Side-chain substitutions in a nanobody directed against a KTSC domain-containing protein

The site on the target, a KTSC domain-containing protein from Burkholderiales, posed a problem of mixed chemistry. Its strands, helices and loops placed nonpolar side chains close to charged residues and backbone polar groups, and a polar group is costly to remove from water unless it finds a new partner. The binder was a 126-residue nanobody (VHH). All structures and binding outcomes described here were computed, and none was measured.

Target sequence: MRFLALAAIAALYQVAAAETVQVKYHGAVSLDSFACSDVRENSDVSRICYDKAERYMVIQLKATNYHYCEIDAATVQALLSSSSKRQFFQSRIRGSGSDGPFDCRTHPIPKKYRQ

Starting nanobody: QVQLVETGGGLVQPGGSLRLSCTASGFTVSNANMNWVRQAPGKGLEWLSGIGAILDTTYYADSVKGRFTISRDNAKNTLYLQMNSLQPDDTAVYFCAKSRQSPSSGKPSVGAFTYWGQGTQVTVSS

Structure prediction before any mutation:
Amino acid sequence: MRFLALAAIAALYQVAAAETVQVKYHGAVSLDSFACSDVRENSDVSRICYDKAERYMVIQLKATNYHYCEIDAATVQALLSSSSKRQFFQSRIRGSGSDGPFDCRTHPIPKKYRQ
Amino acid sequence: QVQLVETGGGLVQPGGSLRLSCTASGFTVSNANMNWVRQAPGKGLEWLSGIGAILDTTYYADSVKGRFTISRDNAKNTLYLQMNSLQPDDTAVYFCAKSRQSPSSGKPSVGAFTYWGQGTQVTVSS
Repeated sequence: MRFLALAAIAALYQVAAAETVQVKYHGAVSLDSFACSDVRENSDVSRICYDKAERYMVIQLKATNYHYCEIDAATVQALLSSSSKRQFFQSRIRGSGSDGPFDCRTHPIPKKYRQ
Repeated sequence: QVQLVETGGGLVQPGGSLRLSCTASGFTVSNANMNWVRQAPGKGLEWLSGIGAILDTTYYADSVKGRFTISRDNAKNTLYLQMNSLQPDDTAVYFCAKSRQSPSSGKPSVGAFTYWGQGTQVTVSS
């Protein structure tokens, strides 16, 4: 077995490009300062990205990115650790939509990400 | 221009200790899901440890729990693996790797590792 095959292939393709995503009702957001984690479970939540310094989360539901503001790292980690990420997101993060605890209409978008 | 460079491998006697370093360029280690993986002679890849991007939560394979400690230094953009109580079965090439997925108590998906270092040899022998 060629123990370096994966490493050699990875080394040949170690060219990273900055990723920008479209956030619904907001616009383009660069993910350069985000920590992102893909979600493997069979759920509508496909990726969770968080800028810890800015307390700003971008979450991908199916093919659409949404943002949440003034969200603490412990809440994001609890989302990542939850057995049902869709249920956790709906009840603990989104809440009542525009009246939710981290809605960016009532919690300021960080200056770094304002349009 | 992502690069990961492992250093600190070498020859050590059974019961000894080593600290491996993995210096990153092209991304910030504190914002990434980082892992240590090894490959013993004639064996497949074995995931050892991971540290999460968001809360620095650490995870270990059962084979290394209590002996190995993963950490990172944001100022130096460097990931570490402190290895204590080394035994001959720990002889391997050790790699650091960046993953798209948060580490967990279970084995990570092999496809989740997007960037790898060159590896550093650790040999535990009398």

Residues were numbered sequentially along each chain, without an antibody numbering scheme. Each variant was made from, and compared with, the best design at that point, termed the incumbent.

(1) With N31K installed, the binder was predicted to be far superior to the starting design. In CDR1, N31 had only grazed target S33, F34 and A35, whereas the longer lysine donated a hydrogen bond to the backbone of target D32. The pose also shifted. Binder I54 gained target C36 but left V76, binder L55 gained target Y50 and K52, and binder V2 and Y115 parted from target A16 and Q14, respectively. The benefit probably reflected both the reach of lysine and this reseating. The variant became the incumbent.

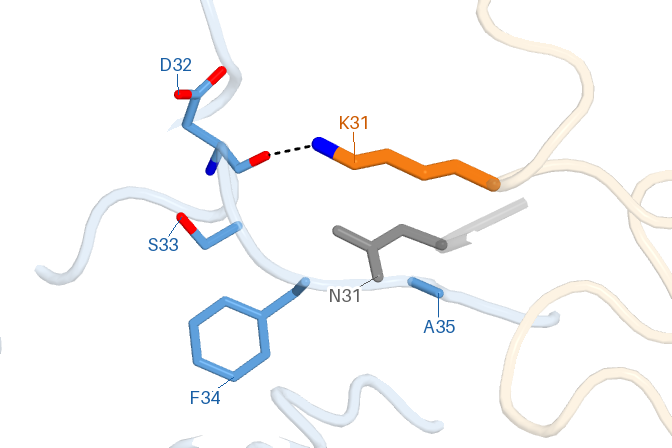
N31K beside target D32, S33, F34 and A35, with the old side chain in gray, the new one in orange and target residues in blue. Each close-up shows one of several predicted models, with close polar atoms joined by dashes; the description keeps to bonds found in a majority of the models.

(2) For Q101F, the prediction was tighter binding. The CDR3 glutamine had rested against target D38 and R40. Phenylalanine kept these contacts and added target V39, while the backbone of binder S102 gained a hydrogen bond to target S37. The ring plausibly offered a broader nonpolar face to the valine and to the aliphatic parts of its charged neighbours. Q101F was carried forward with N31K.

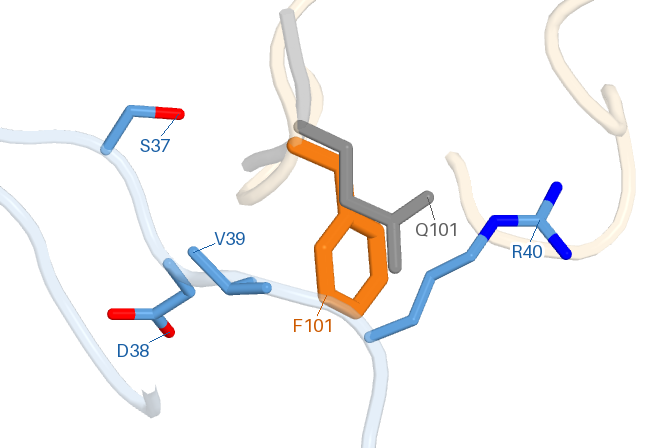
Q101F with target S37, D38, V39 and R40.

(3) I54M left the nanobody a weaker binder in the model. In CDR2, I54 had nestled among target A35, C36, S37, I48, Y50 and L80, a largely nonpolar patch formed by strands and a helix. Methionine retained all of these and also reached target C49. Elsewhere, binder S104 gained a hydrogen bond to the backbone of target L80, and the backbone of binder S102 lost its bond to target S37. Despite its wider reach, flexible methionine may have fitted less snugly than branched isoleucine. The incumbent was kept.

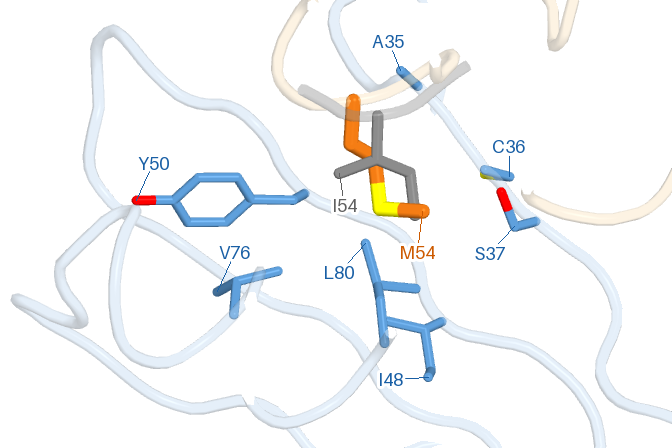
I54M among target A35, C36, S37, I48, Y50, V76 and L80.

(4) All told, the N33Q variant was predicted to bind far more weakly. Like the asparagine it replaced in CDR1, glutamine hydrogen-bonded to target S37, but other contacts changed. Binder R100 lost both its packing and its backbone-to-backbone hydrogen bond with target D38, which paired with binder S102 instead, and binder Y59 lost its hydrogen bond to target Q77. The extra methylene apparently could be accommodated only at the expense of the surrounding interface. N33 was retained.

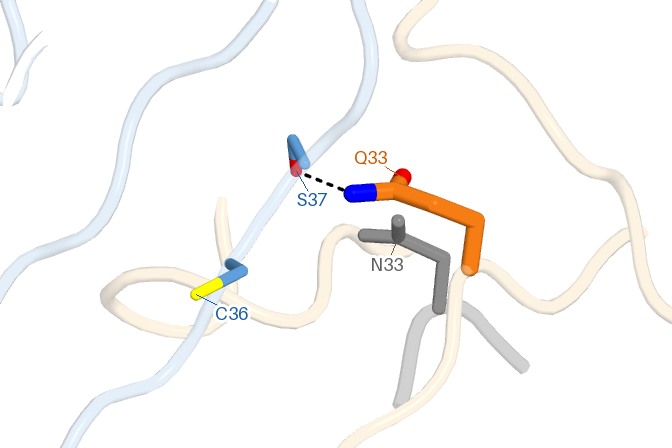
N33Q beside target C36 and S37.

(5) As a variant of the incumbent, F101M was computed to be a weaker binder. Phenylalanine had lain across target D38, V39 and R40, but methionine touched only R40. Nonpolar character alone therefore seemed insufficient, since a slender chain could not cover the same surface as the flat ring. The substitution was not adopted.

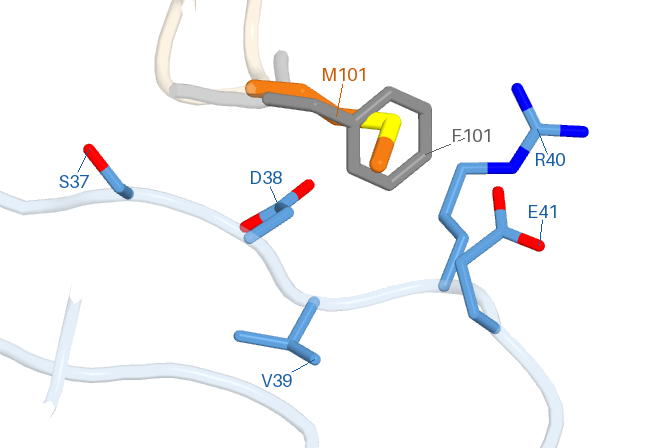
F101M with the target segment from S37 to E41.

(6) F101D was predicted to render the binder far less potent than the incumbent. Aspartate formed a salt bridge with target R40, but the packing against target D38, V39 and R40 disappeared and the pose moved. The ion pair probably could not repay the loss of nonpolar contact and the cost of desolvating a carboxylate. The incumbent stood.

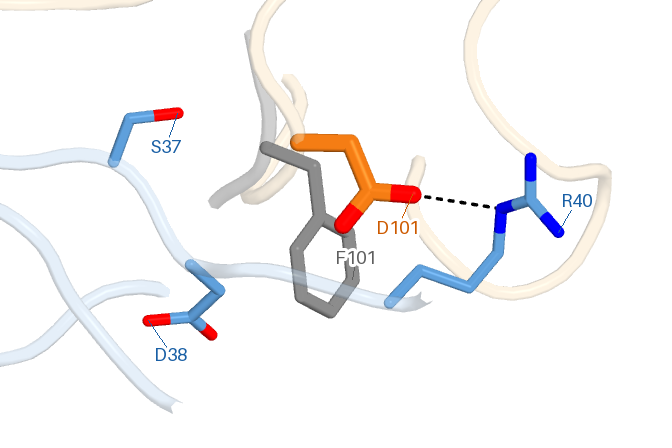
F101D with target S37, D38 and R40, the old binder being superimposed on the new pose.

(7) With Y59W installed, the binder proved inferior in the model. The CDR2 tyrosine had hydrogen-bonded to Q77, on a target helix, whereas tryptophan lost that bond and merely brushed target L80 and S81. Tryptophan has no hydroxyl, and its ring NH was presumably not placed to stand in for one. Y59 was kept.

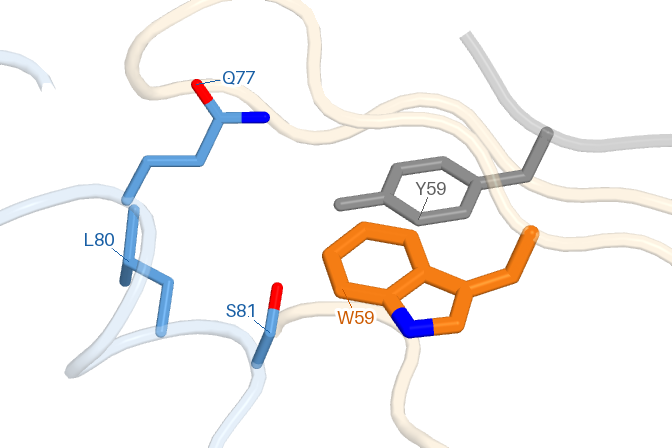
Y59W near target Q77, L80 and S81.

(8) For I54W, the computed binding was far looser. Tryptophan still met target A35, C36, S37, Y50 and L80, but it exchanged I48 for V76 and made a backbone hydrogen bond to target K52. The pose shifted, bringing binder Y115 against target Q14 and taking binder L55 away from target Y50, K52 and A73. The indole was probably too bulky to occupy this patch without dislodging its neighbour. The incumbent was unchanged.

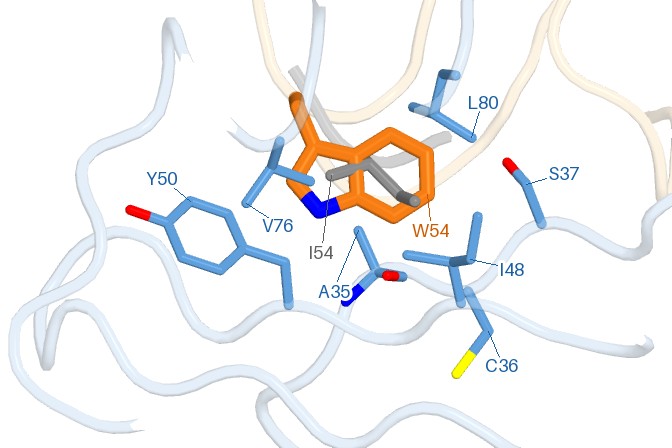
I54W among target A35, C36, S37, I48, Y50, V76 and L80.

(9) A53G left the nanobody with stronger predicted binding. This CDR2 position had little direct contact in either form, as alanine skimmed target A35 and C36 and glycine only A35. However, binder K31 now packed against target A35, and binder S102 hydrogen-bonded to target S37 through its side chain instead of its backbone. Removing the methyl group may have given the loop the room or backbone freedom to let nearby residues settle. A53G joined N31K/Q101F in the incumbent.

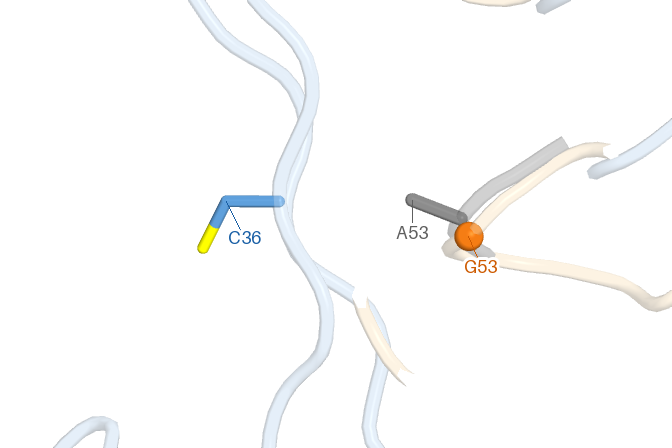
A53G beside target C36.

(10) Overall, the I54T variant was expected to bind far more weakly. Threonine kept target Y50 and L80 and picked up V76, but lost the strand residues A35, C36, S37 and I48. In the altered pose, binder L55 left target Y50 and V76, and binder T57 lost its hydrogen bond to target Q77. Although branched like isoleucine, threonine is smaller and polar, and it probably underfilled the patch. Together with methionine and tryptophan, it suggested a narrow tolerance for size and shape. I54 was retained.

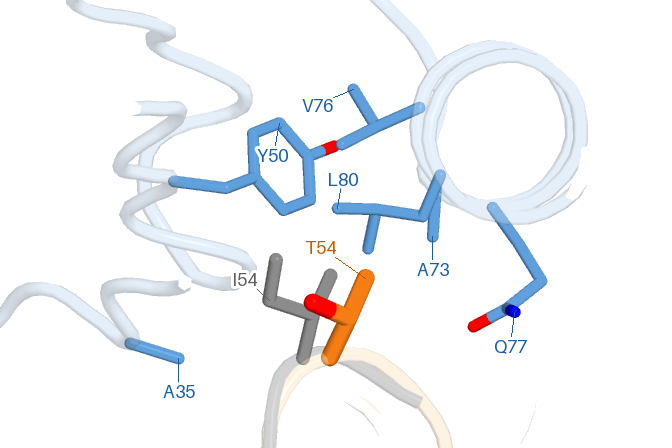
I54T with target A35, Y50, A73, V76, Q77 and L80, the old binder being superimposed on the new pose.

(11) As a variant of the incumbent, T28V was predicted to be about equally effective. Neither threonine nor valine at this CDR1 position made a persistent contact with the target, so exchanging a hydroxyl for a methyl group presumably had little bearing on the interface. The substitution was not carried forward.

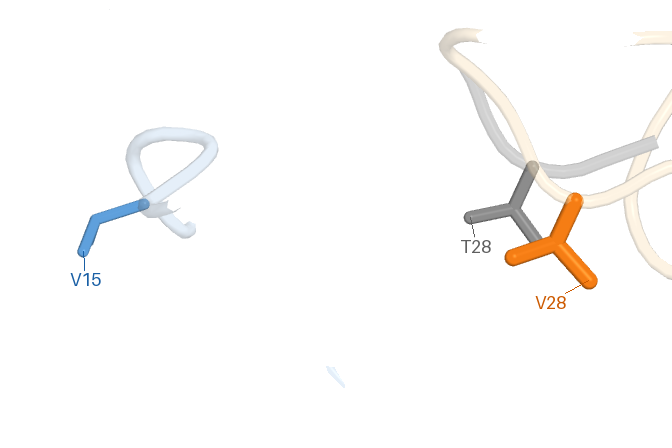
T28V shown with target V15.

(12) F101R rendered the modelled binder far less potent than the incumbent. Arginine lay against target D38 and R40 but missed V39, and it brought its positive charge close to that of R40. Binder T57 also lost its packing against target Q77. Charge repulsion probably compounded the loss of the nonpolar ring, and the acidic target D38 supplied no compensating salt bridge to the new side chain. F101 was kept.

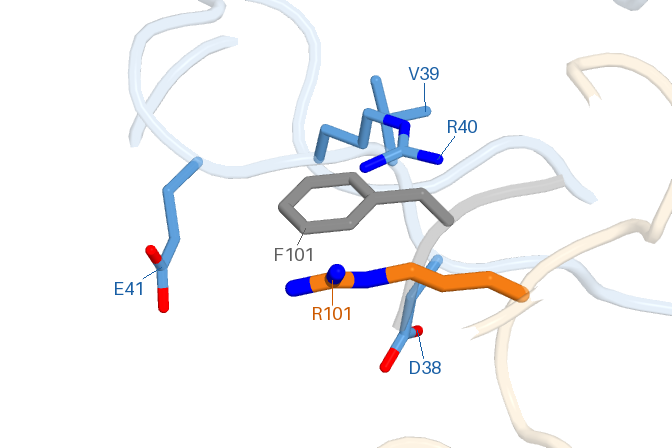
F101R with target D38, V39, R40 and E41.

(13) With N33L installed, the binder was computed to be far inferior. N33 had hydrogen-bonded to target S37, but the leucine variant could not be placed reliably on the target, so its contacts could not be assigned. Leucine resembles asparagine in size and branching but lacks the amide, which suggested that the polar group mattered. The incumbent remained.

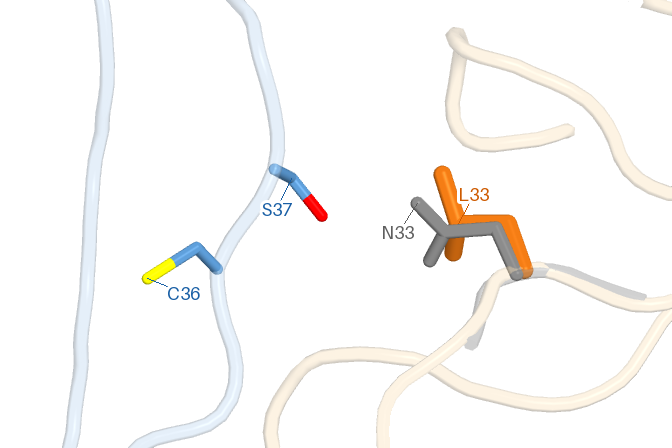
N33L with target C36 and S37, the variant being superimposed on the pose of the earlier design.

(14) In the case of F101H, far looser binding was predicted. Histidine maintained contact with target D38 and R40 but not V39. The pose changed, separating binder I54 from target S37 and binder L55 from target Y50, and breaking the hydrogen bond between binder S102 and target S37. A smaller, more polar aromatic ring thus appeared to be no substitute for phenylalanine, the only residue examined here that engaged target V39. The variant was set aside.

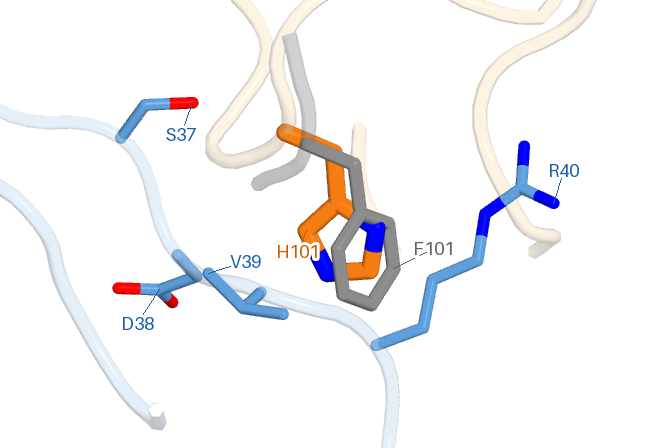
F101H with target S37, D38, V39 and R40.

(15) S104P left the binder weaker in the prediction. Neither serine nor proline at this CDR3 position touched the target consistently, so the contacts did not explain the result. Proline restricts the backbone and removes an amide hydrogen, and may have disfavoured the bound shape of the loop. S104 was retained.

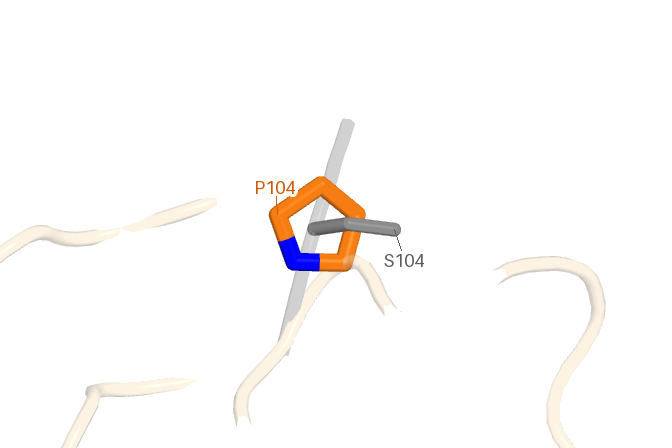
S104P, with no target residue near enough to be drawn.

(16) All told, the G26Y variant was expected to bind much as the incumbent did. This CDR1 position had no lasting contact with the target as glycine and acquired none as tyrosine. The added aromatic surface apparently found no partner, and the incumbent was kept.

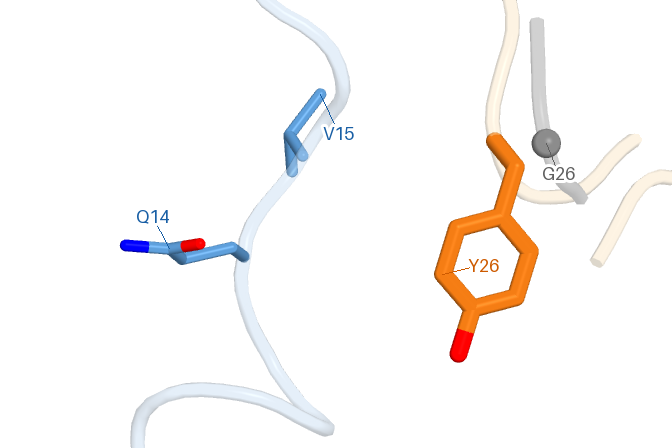
G26Y shown with target Q14 and V15.

(17) As a variant of the incumbent, N33F was predicted to be a far weaker binder. Asparagine had hydrogen-bonded to target S37, whereas no dependable bound arrangement emerged with phenylalanine. The ring is both larger and unable to form that bond. Taken with glutamine and leucine, this implied that the position needed a side chain that was short as well as polar. The substitution was not adopted.

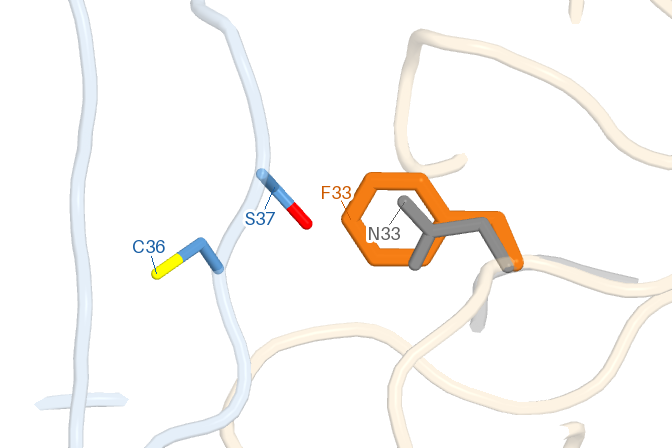
N33F with target C36 and S37, the variant being superimposed on the pose of the earlier design.

The best design of the series was N31K/A53G/Q101F. It was predicted to bind far better than the starting nanobody, and its interface was modelled with confidence.

Final nanobody: QVQLVETGGGLVQPGGSLRLSCTASGFTVSKANMNWVRQAPGKGLEWLSGIGGILDTTYYADSVKGRFTISRDNAKNTLYLQMNSLQPDDTAVYFCAKSRFSPSSGKPSVGAFTYWGQGTQVTVSS

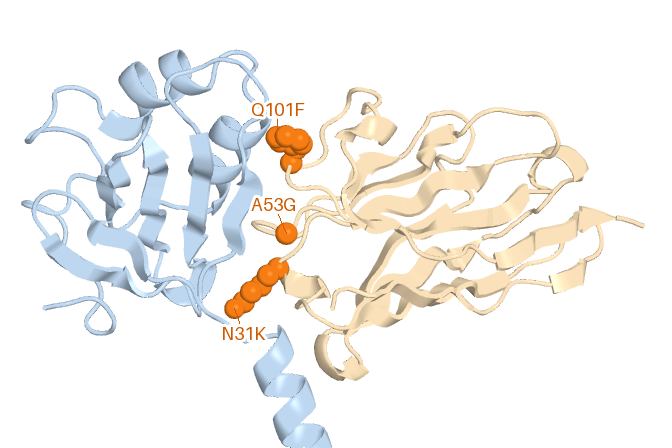
The whole final complex, with the target in pale blue, the binder in pale orange and the side chains that differ from the start as orange spheres.

The predictions favoured a binder that combined closely fitted nonpolar side chains with hydrogen bonds along the target segment from D32 to R40. At binder position 54 they favoured the medium-sized, branched isoleucine, seated against the target strands and L80, with binder L55 alongside on target Y50, K52, A73, V76 and Q77. Glycine was preferred to alanine at binder position 53. At binder position 101 they favoured the broad, nonpolar ring of phenylalanine across target D38, V39 and R40, despite the charges flanking the valine.

Among polar binder residues, the predictions favoured a long donor at position 31 (lysine, to the backbone of target D32), a short amide at 33 (asparagine, to target S37) and tyrosine at 59 (to target Q77). In the final model, binder R100 also held target D38 through backbone pairing and a salt bridge, and binder T57 and S102 hydrogen-bonded to target Q77 and S37, respectively. Like binder L55, these last residues were never varied, so their preferences remained untested.

The predictions disfavoured a longer or nonpolar side chain at binder position 33, a bulkier, more flexible or smaller polar one at 54, and a charged, polar or slender one at 101. Tryptophan at 59 and proline at 104 were also unfavourable. The substitutions at binder positions 26 and 28, which did not engage the target, made little difference to the expected binding.